Reading a nanobody interface on a cupin

The nanobody covers a stretch of strands and adjoining loops on a cupin from Actinomycetes, a surface that mixes hydrophobic side chains with polar and charged ones. All structures and outcomes here are predictions from modelling, and none has been checked by experiment.

Target: MSTGSHGDVQLENEHFRVTQWTIEPGGVIPMHRHDFEYVVIPLVTDIMHVRNADGTEIEAALQTGVSYTRPAGSEHEVSNPHSSANIVFVEVEKLA

Starting nanobody: QVQLVETGGGLVQAGGSLRLSCAASGSTFNIKVMGWFRQAPGKEREFVATIDWSSGITYYADSVKGRFTISRDNGKNMVYLQMHSLKPEDTAIYYCAAFAYDPDTNEGLLVYWGQGTQVTVSS

Computed backbone of the complex, before any changes:
């Protein structure tokens, strides 16, 4: 069963893992937990939807090239319910 | 809290021009980006254009590139969308948006929306 999303690991070494994520229109990255602190780097400008493990929901604004961080332990579902375009961003996880 | 008010919408013939304005008020000091989204009847909301508030760097949806120009006036807390060569498919409600940091969250940028202004392009 397709989620309408996919991740592509671009590189990984002892310090970082870099993954590009794509969420198609109507797609979702299902509920997941991040074991590491990470940086999000949007490759598009759009709005994505986030549902946190505690049930709170937000619209997360993405501006191309405007990065932000997320703490280790973040647990959420991320989706593209309202855009006609792919949402694309890179995550850089700090492994060490 | 940020409040956004759009003006400038209306009815225009295909090939025509309109200029939208958006005034930001309230707690505007955390605004990082301002821009425009649009929603046509029965369709999902679509990105149109944004401008980085401090640097002035702009981004455009492919469908409007070369026809629309976004600009800002930081001193007046205004953002503008100059639309040229309008097509019937540009018909939509146009929403002003502000992306702002919320220092109380780790979620990156929050989005604030205006009420929208209707643009109708007749064929």
């Amino acid at each position: 069963m397709s989620t309408g999303s996919h991740g592509d690991v671009q590189l990984e070494n002892e310090h970082f893992r870099v993954t590009q994520w794509t969420i198609e229109p109507g797609g979702v990255i299902p509920m997941h937990r991040h074991d590491f602190e990470y940086v999000v780097i949007p490759l598009v400008t759009d709005i994505m939807h986030v549902r946190n493990a505690d049930g709170t929901e937000i619209e997360a604004a993405l501006q191309t090239g405007v990065s932000y961080t997320r703490p280790a332990g973040s647990e959420h579902e991320v989706s593209n319910p309202h855009s006609s375009a792919n949402i694309v961003f890179v995550e850089v996880e700090k492994l060490a | 809290q940020v409040q956004l008010v759009e003006t400038g919408g209306g009815l225009v013939q295909a090939g025509g021009s309109l200029r939208l304005s958006c005034a930001a008020s309230g707690s505007t000091f955390n605004i990082k980006v301002m821009g425009w989204f649009r929603q046509a009847p029965g369709k999902e909301r679509e990105f149109v254009a944004t401008i980085d508030w401090s640097s002035g760097i702009t981004y455009y949806a492919d469908s409007v590139k070369g026809r629309f120009t976004i600009s800002r006036d930081n001193g007046k807390n205004m953002v503008y969308l100059q639309m040229h060569s309008l097509k019937p498919e540009d018909t939509a409600i146009y929403y002003c948006a502000a992306f702002a940091y919320d220092p109380d969250t780790n979620e990156g940028l929050l989005v604030y929306w205006g009420q929208g202004t209707q643009v109708t392009v007749s064929s």

Residues are numbered sequentially along each chain, without an antibody numbering scheme. Each mutant is made from, and compared with, the reference, meaning the best nanobody so far.

Q: Phe29, in the nanobody's CDR1, has no steady contact with the target. What comes of mutating phenylalanine 29 to serine?

A: Predicted binding is essentially unchanged, and the reference stays. Serine makes no lasting contact either.

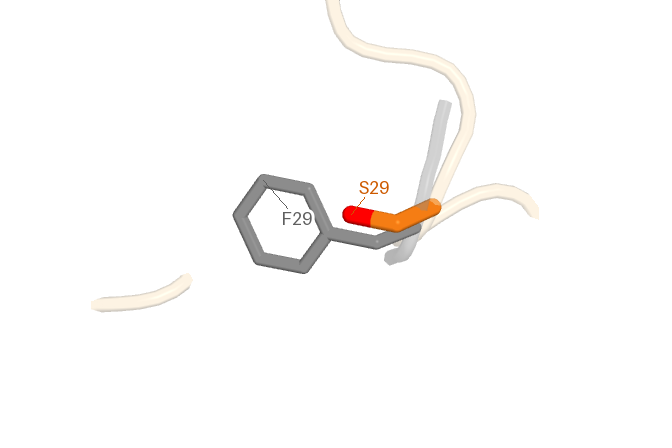
Phenylalanine 29 to serine, with no target residue near enough to draw; close-ups show old side chains in gray, new ones in orange and target residues in blue. Each close-up shows one of several predicted models, with close polar atoms joined by dashes; a bond that most other predictions lack is treated as absent in the text.

Q: In CDR3, Asn106 grazes target Thr69 and Gly108 grazes target Tyr68. What if we mutate asparagine 106 to aspartate and glycine 108 to aspartate?

A: Predicted binding is weaker, so both are dropped. Asp108 forms a salt bridge with target Arg70, while Asp106 has no steady partner. Stripping water from the new charges may cost more than the bridge repays, though neither mutation is isolated.

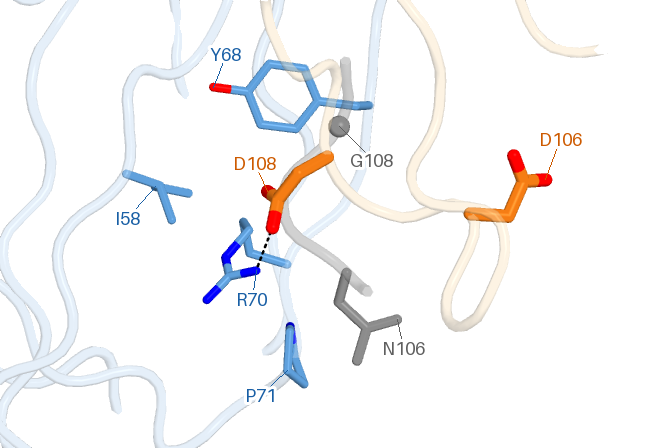
Aspartates at 106 and 108, with target Ile58, Tyr68, Arg70 and Pro71.

Q: CDR3's Phe99 rests against target Ile47, Ala61 and Gln63. How does phenylalanine 99 to leucine fare?

A: This mutant is expected to be a much weaker binder and is discarded. It has no reliable modelled position on the target, suggesting that leucine cannot replace the broad ring.

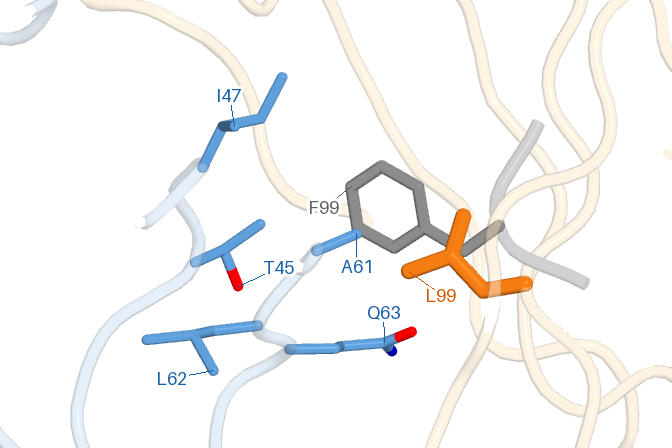
Phenylalanine 99 to leucine, with target Thr45, Ile47, Ala61, Leu62 and Gln63.

Q: Gly108 only brushes target Tyr68. What does glycine 108 to leucine do?

A: Predicted binding is stronger, and this becomes the reference. Leu108 packs against target Ile58, Tyr68 and Arg70, and the nanobody's Leu109 now packs on target Ala61. The new side chain probably covers greasy surface that glycine leaves bare.

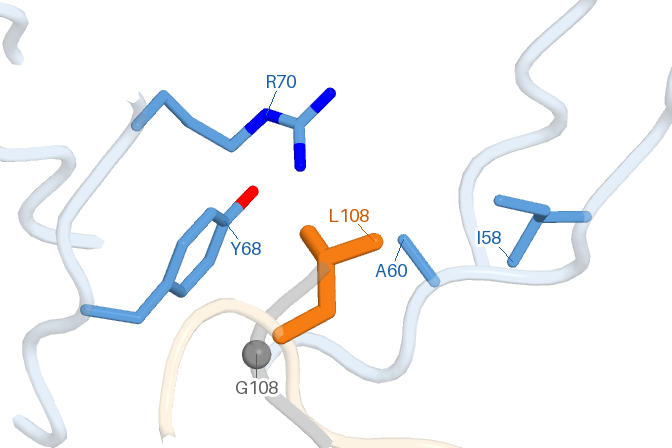
Glycine 108 to leucine, with target Ile58, Ala60, Tyr68 and Arg70.

Q: Asp52, in CDR2, lightly touches target Gln63 and Val66. What follows from aspartate 52 to leucine?

A: We expect a stronger binder, and Leu52 is carried forward. It packs against target Gln63, plausibly replacing an unpaired charge with useful nonpolar contact. Elsewhere, nanobody Glu107 gains a backbone hydrogen bond to target Thr69, while nanobody Arg45 loses one to target His82.

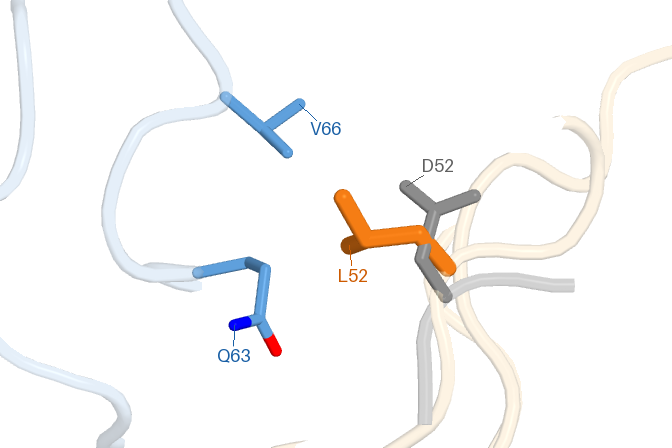
Aspartate 52 to leucine, with target Gln63 and Val66.

Q: Phe99 still lies against target Ile47, Ala61 and Gln63. What about phenylalanine 99 to valine?

A: Predicted binding is far weaker, so phenylalanine stays. Valine reaches only Ala61, and CDR3 loses hydrogen bonds to the backbone of target Ala61, Ser67 and Thr69. The ring may help seat the whole loop.

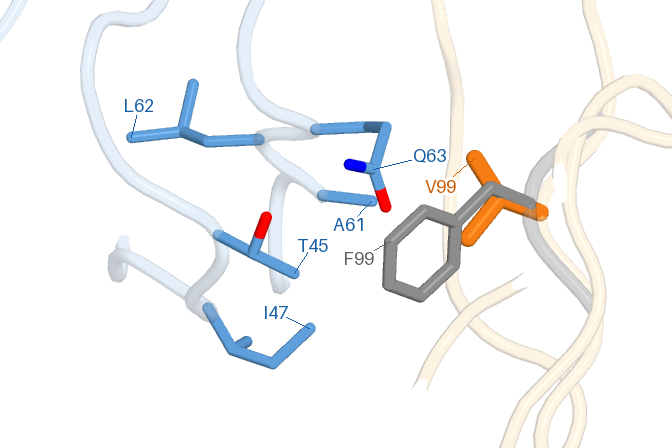
Phenylalanine 99 to valine, with target Thr45, Ile47, Ala61, Leu62 and Gln63.

Q: In CDR3, Glu107 bonds to the backbone of target Thr69, forms a salt bridge with Arg70 and touches Pro71. Its neighbour Leu109 packs on target Ala61 and bonds to its backbone. What happens with glutamate 107 to glycine plus leucine 109 to tyrosine?

A: The pair is expected to make a stronger binder and enters the reference. Gly107 hardly touches the target, while Tyr109 keeps the backbone bond and packs on target Tyr68. Nanobody Thr105 and Asn106 gain backbone hydrogen bonds to target Arg70. Aromatic packing and a resettled loop may outweigh the lost bridge, but the credit cannot be divided.

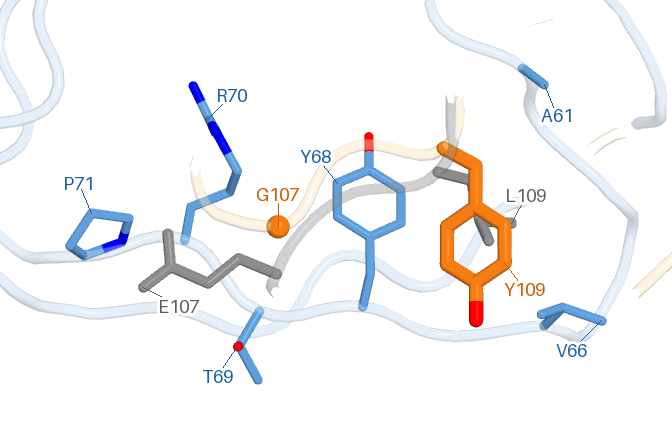
Glycine at 107 and tyrosine at 109, with target Ala61, Val66 and Tyr68 through Pro71.

Q: CDR2's Thr50 hydrogen-bonds to target Gln63. What is the effect of threonine 50 to leucine?

A: A much weaker binder is expected, and the mutation is left behind. No dependable binding arrangement emerges. Leucine lacks the hydroxyl and may also be too bulky.

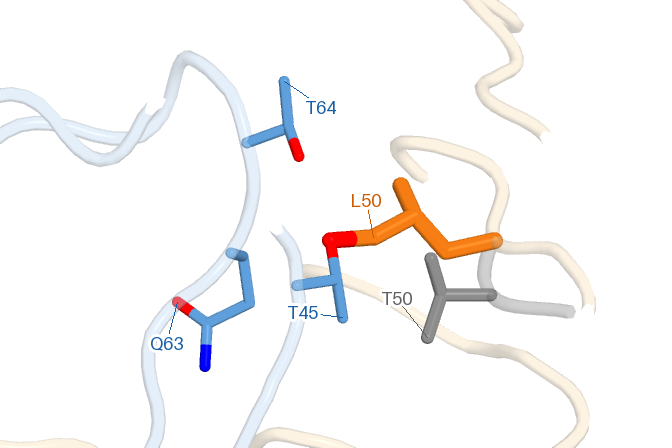
Threonine 50 to leucine, with target Thr45, Gln63 and Thr64.

Q: Starting again from Thr50 and its bond to target Gln63, what about threonine 50 to glycine?

A: Predicted binding is again far weaker, so threonine remains. Gly50 makes no steady contact, although nanobody Tyr59 gains a hydrogen bond to the backbone of target Thr64. Glycine probably leaves a gap as well as removing threonine's bond.

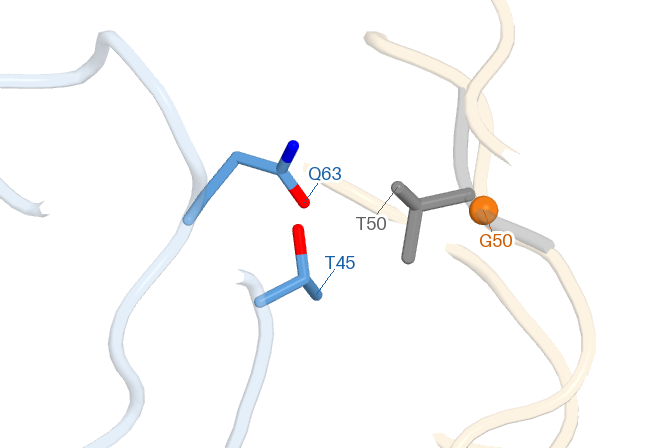
Threonine 50 to glycine, with target Thr45 and Gln63.

Q: Leu108 sits against target Ile58, Ala60, Tyr68 and Arg70. Does leucine 108 to isoleucine matter?

A: Predicted binding stays about level, and leucine is retained. Isoleucine keeps all those contacts except Tyr68, so the patch seems tolerant of different branching.

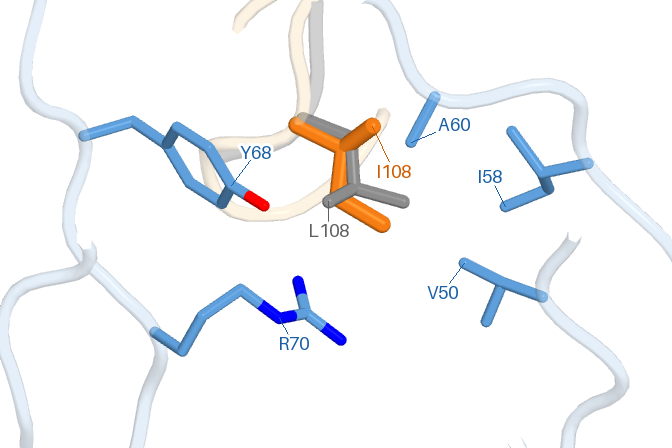
Leucine 108 to isoleucine, with target Val50, Ile58, Ala60, Tyr68 and Arg70.

Q: Leu52 now packs on target Gln63 and Val66, and Gly107 skims target Tyr68, Thr69 and Arg70. What of leucine 52 to phenylalanine with glycine 107 to asparagine?

A: This mutant is expected to be a weaker binder, and neither mutation is kept. Phe52 touches the same partners as leucine, and Asn107 adds hydrogen bonds to target Thr69. These contacts do not explain the decline.

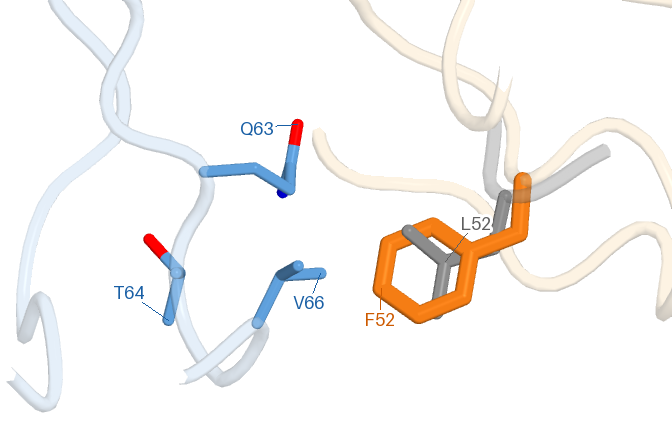
Leucine 52 to phenylalanine, with target Gln63, Thr64 and Val66.

Q: With Leu52 against target Gln63 and Val66, what does leucine 52 to phenylalanine do alone?

A: Predicted binding is weaker here too, so leucine stays. The partners are unchanged, but the rigid ring may fit them less comfortably. This mutation could account for the preceding result without any harm from Asn107.

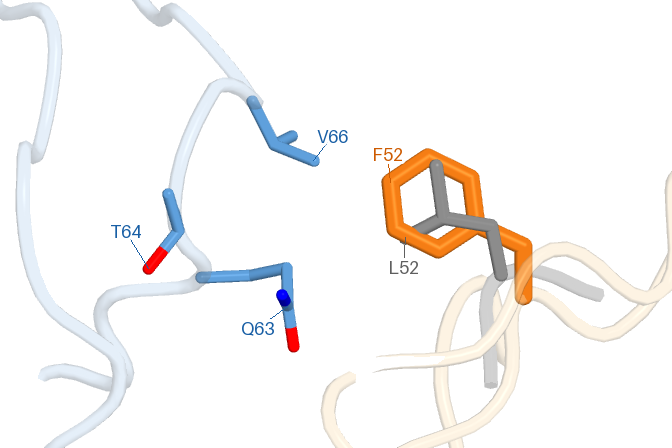
Leucine 52 to phenylalanine alone, with target Gln63, Thr64 and Val66.

Q: Leu108 contacts target Ile58, Ala60, Tyr68 and Arg70. How does leucine 108 to methionine compare?

A: We expect a binder of similar strength, and the reference stands. Methionine keeps all but Ala60, while nanobody Asn106 loses its backbone bond to target Arg70. A flexible hydrophobic chain apparently covers the patch about as well.

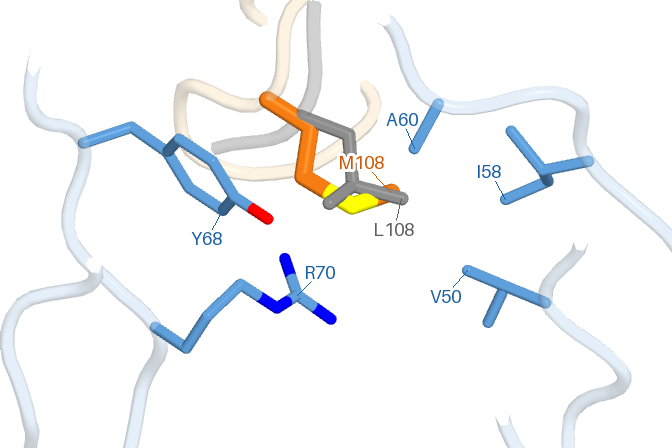
Leucine 108 to methionine, with target Val50, Ile58, Ala60, Tyr68 and Arg70.

Q: Thr50 offers target Gln63 a hydrogen bond. What results from threonine 50 to valine?

A: Predicted binding is weaker, and valine is set aside. It packs on target Thr45 but cannot make the bond, and nanobody Leu52 loses touch with target Val66. Since valine nearly matches threonine's shape, the hydroxyl itself probably matters.

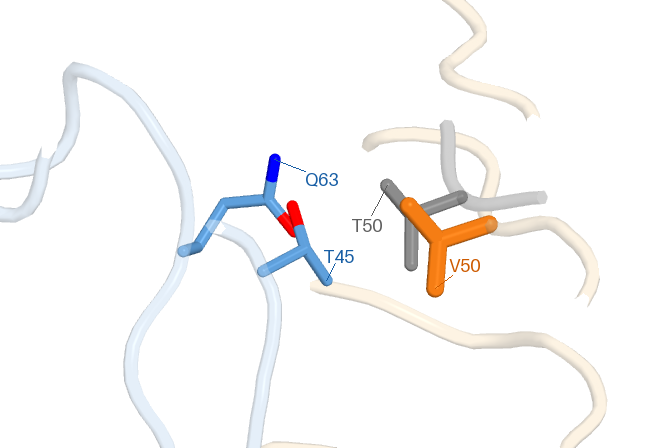
Threonine 50 to valine, with target Thr45 and Gln63.

Q: Phe99 now touches target Thr45 along with Ile47, Ala61 and Gln63. What does phenylalanine 99 to aspartate bring?

A: The mutant is expected to be a far weaker binder and is not adopted. Its placement on the target is uncertain. Aspartate likely fails to fill the space and puts a charge against nonpolar surface.

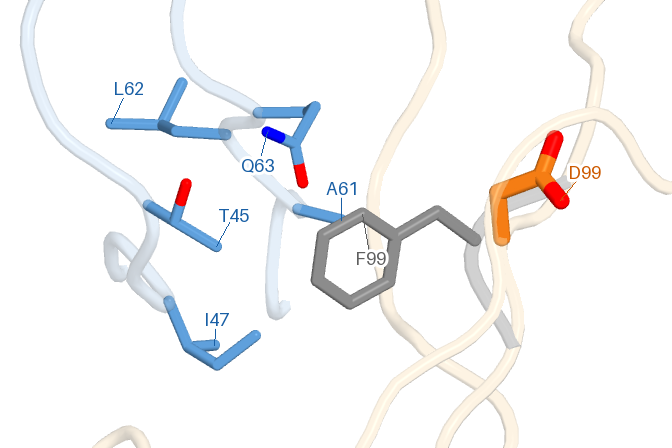
Phenylalanine 99 to aspartate, laid onto the reference pose, with target Thr45, Ile47, Ala61, Leu62 and Gln63.

Q: Leu52 meets target Gln63 and Val66, while Leu108 meets target Ile58, Ala60, Tyr68 and Arg70. What if we combine leucine 52 to phenylalanine and leucine 108 to phenylalanine?

A: Predicted binding is much weaker, and both leucines remain. The nanobody shifts: Phe52 packs on target Thr45, Ala61 and Gln63, and Phe108 trades its packing for a backbone bond to target Ala61. Framework contacts with target Asp46 and His82 are lost. The drop exceeds that with Phe52 alone, suggesting that a ring at 108 fits poorly, at least in this pairing.

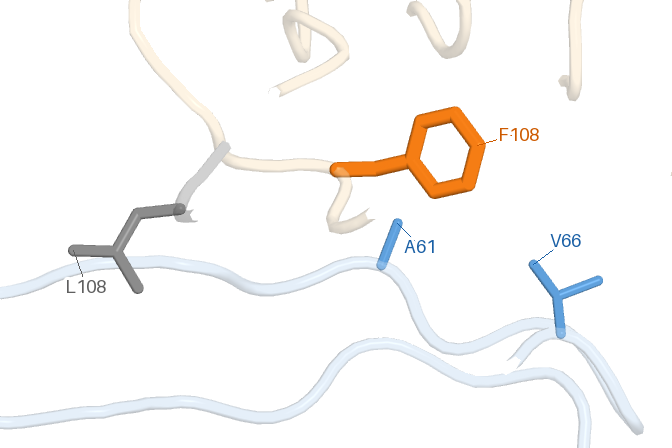
Leucine 108 to phenylalanine, with the old binder laid onto the new pose and target Ala61 and Val66 drawn.

The best design carries aspartate 52 to leucine, glutamate 107 to glycine, glycine 108 to leucine and leucine 109 to tyrosine. It is expected to be a much stronger binder than the starting nanobody, and its interface is modelled with confidence.

Final nanobody: QVQLVETGGGLVQAGGSLRLSCAASGSTFNIKVMGWFRQAPGKEREFVATILWSSGITYYADSVKGRFTISRDNGKNMVYLQMHSLKPEDTAIYYCAAFAYDPDTNGLYLVYWGQGTQVTVSS

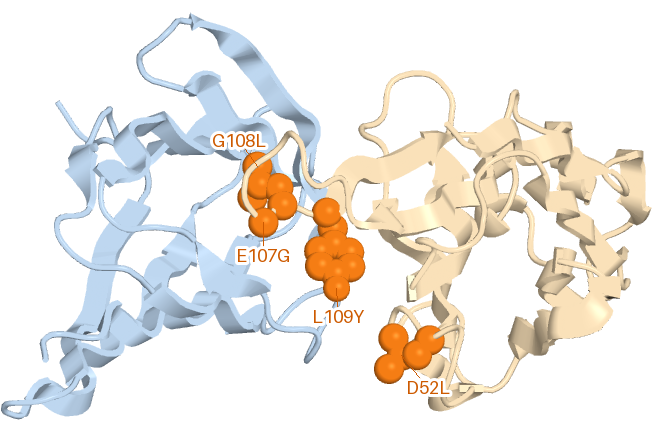
The final complex, with the target pale blue, the nanobody pale orange and mutated side chains as orange spheres.

For this target, the predictions favor a phenylalanine ring at nanobody position 99, over target Ile47 and Ala61, and threonine's small, hydroxyl-bearing side chain at 50, facing target Gln63. They favor leucine at 52, and leucine, isoleucine or methionine at 108, against target Ile58 and Arg70. Gly107 and Tyr109 are favored as a pair, with the backbone of 109 bonded to target Ala61. Framework residues Phe37, Phe47 and Trp113, never varied here, add packing around target Thr45 to Ile47.

The predictions argue against shrinking or charging position 99, removing the hydroxyl at 50, placing phenylalanine at 52 alone or together with one at 108, and pairing aspartates at 106 and 108. Overall, they favor well-fitted nonpolar packing and suggest that an added salt bridge or hydrogen bond is no guarantee of improvement.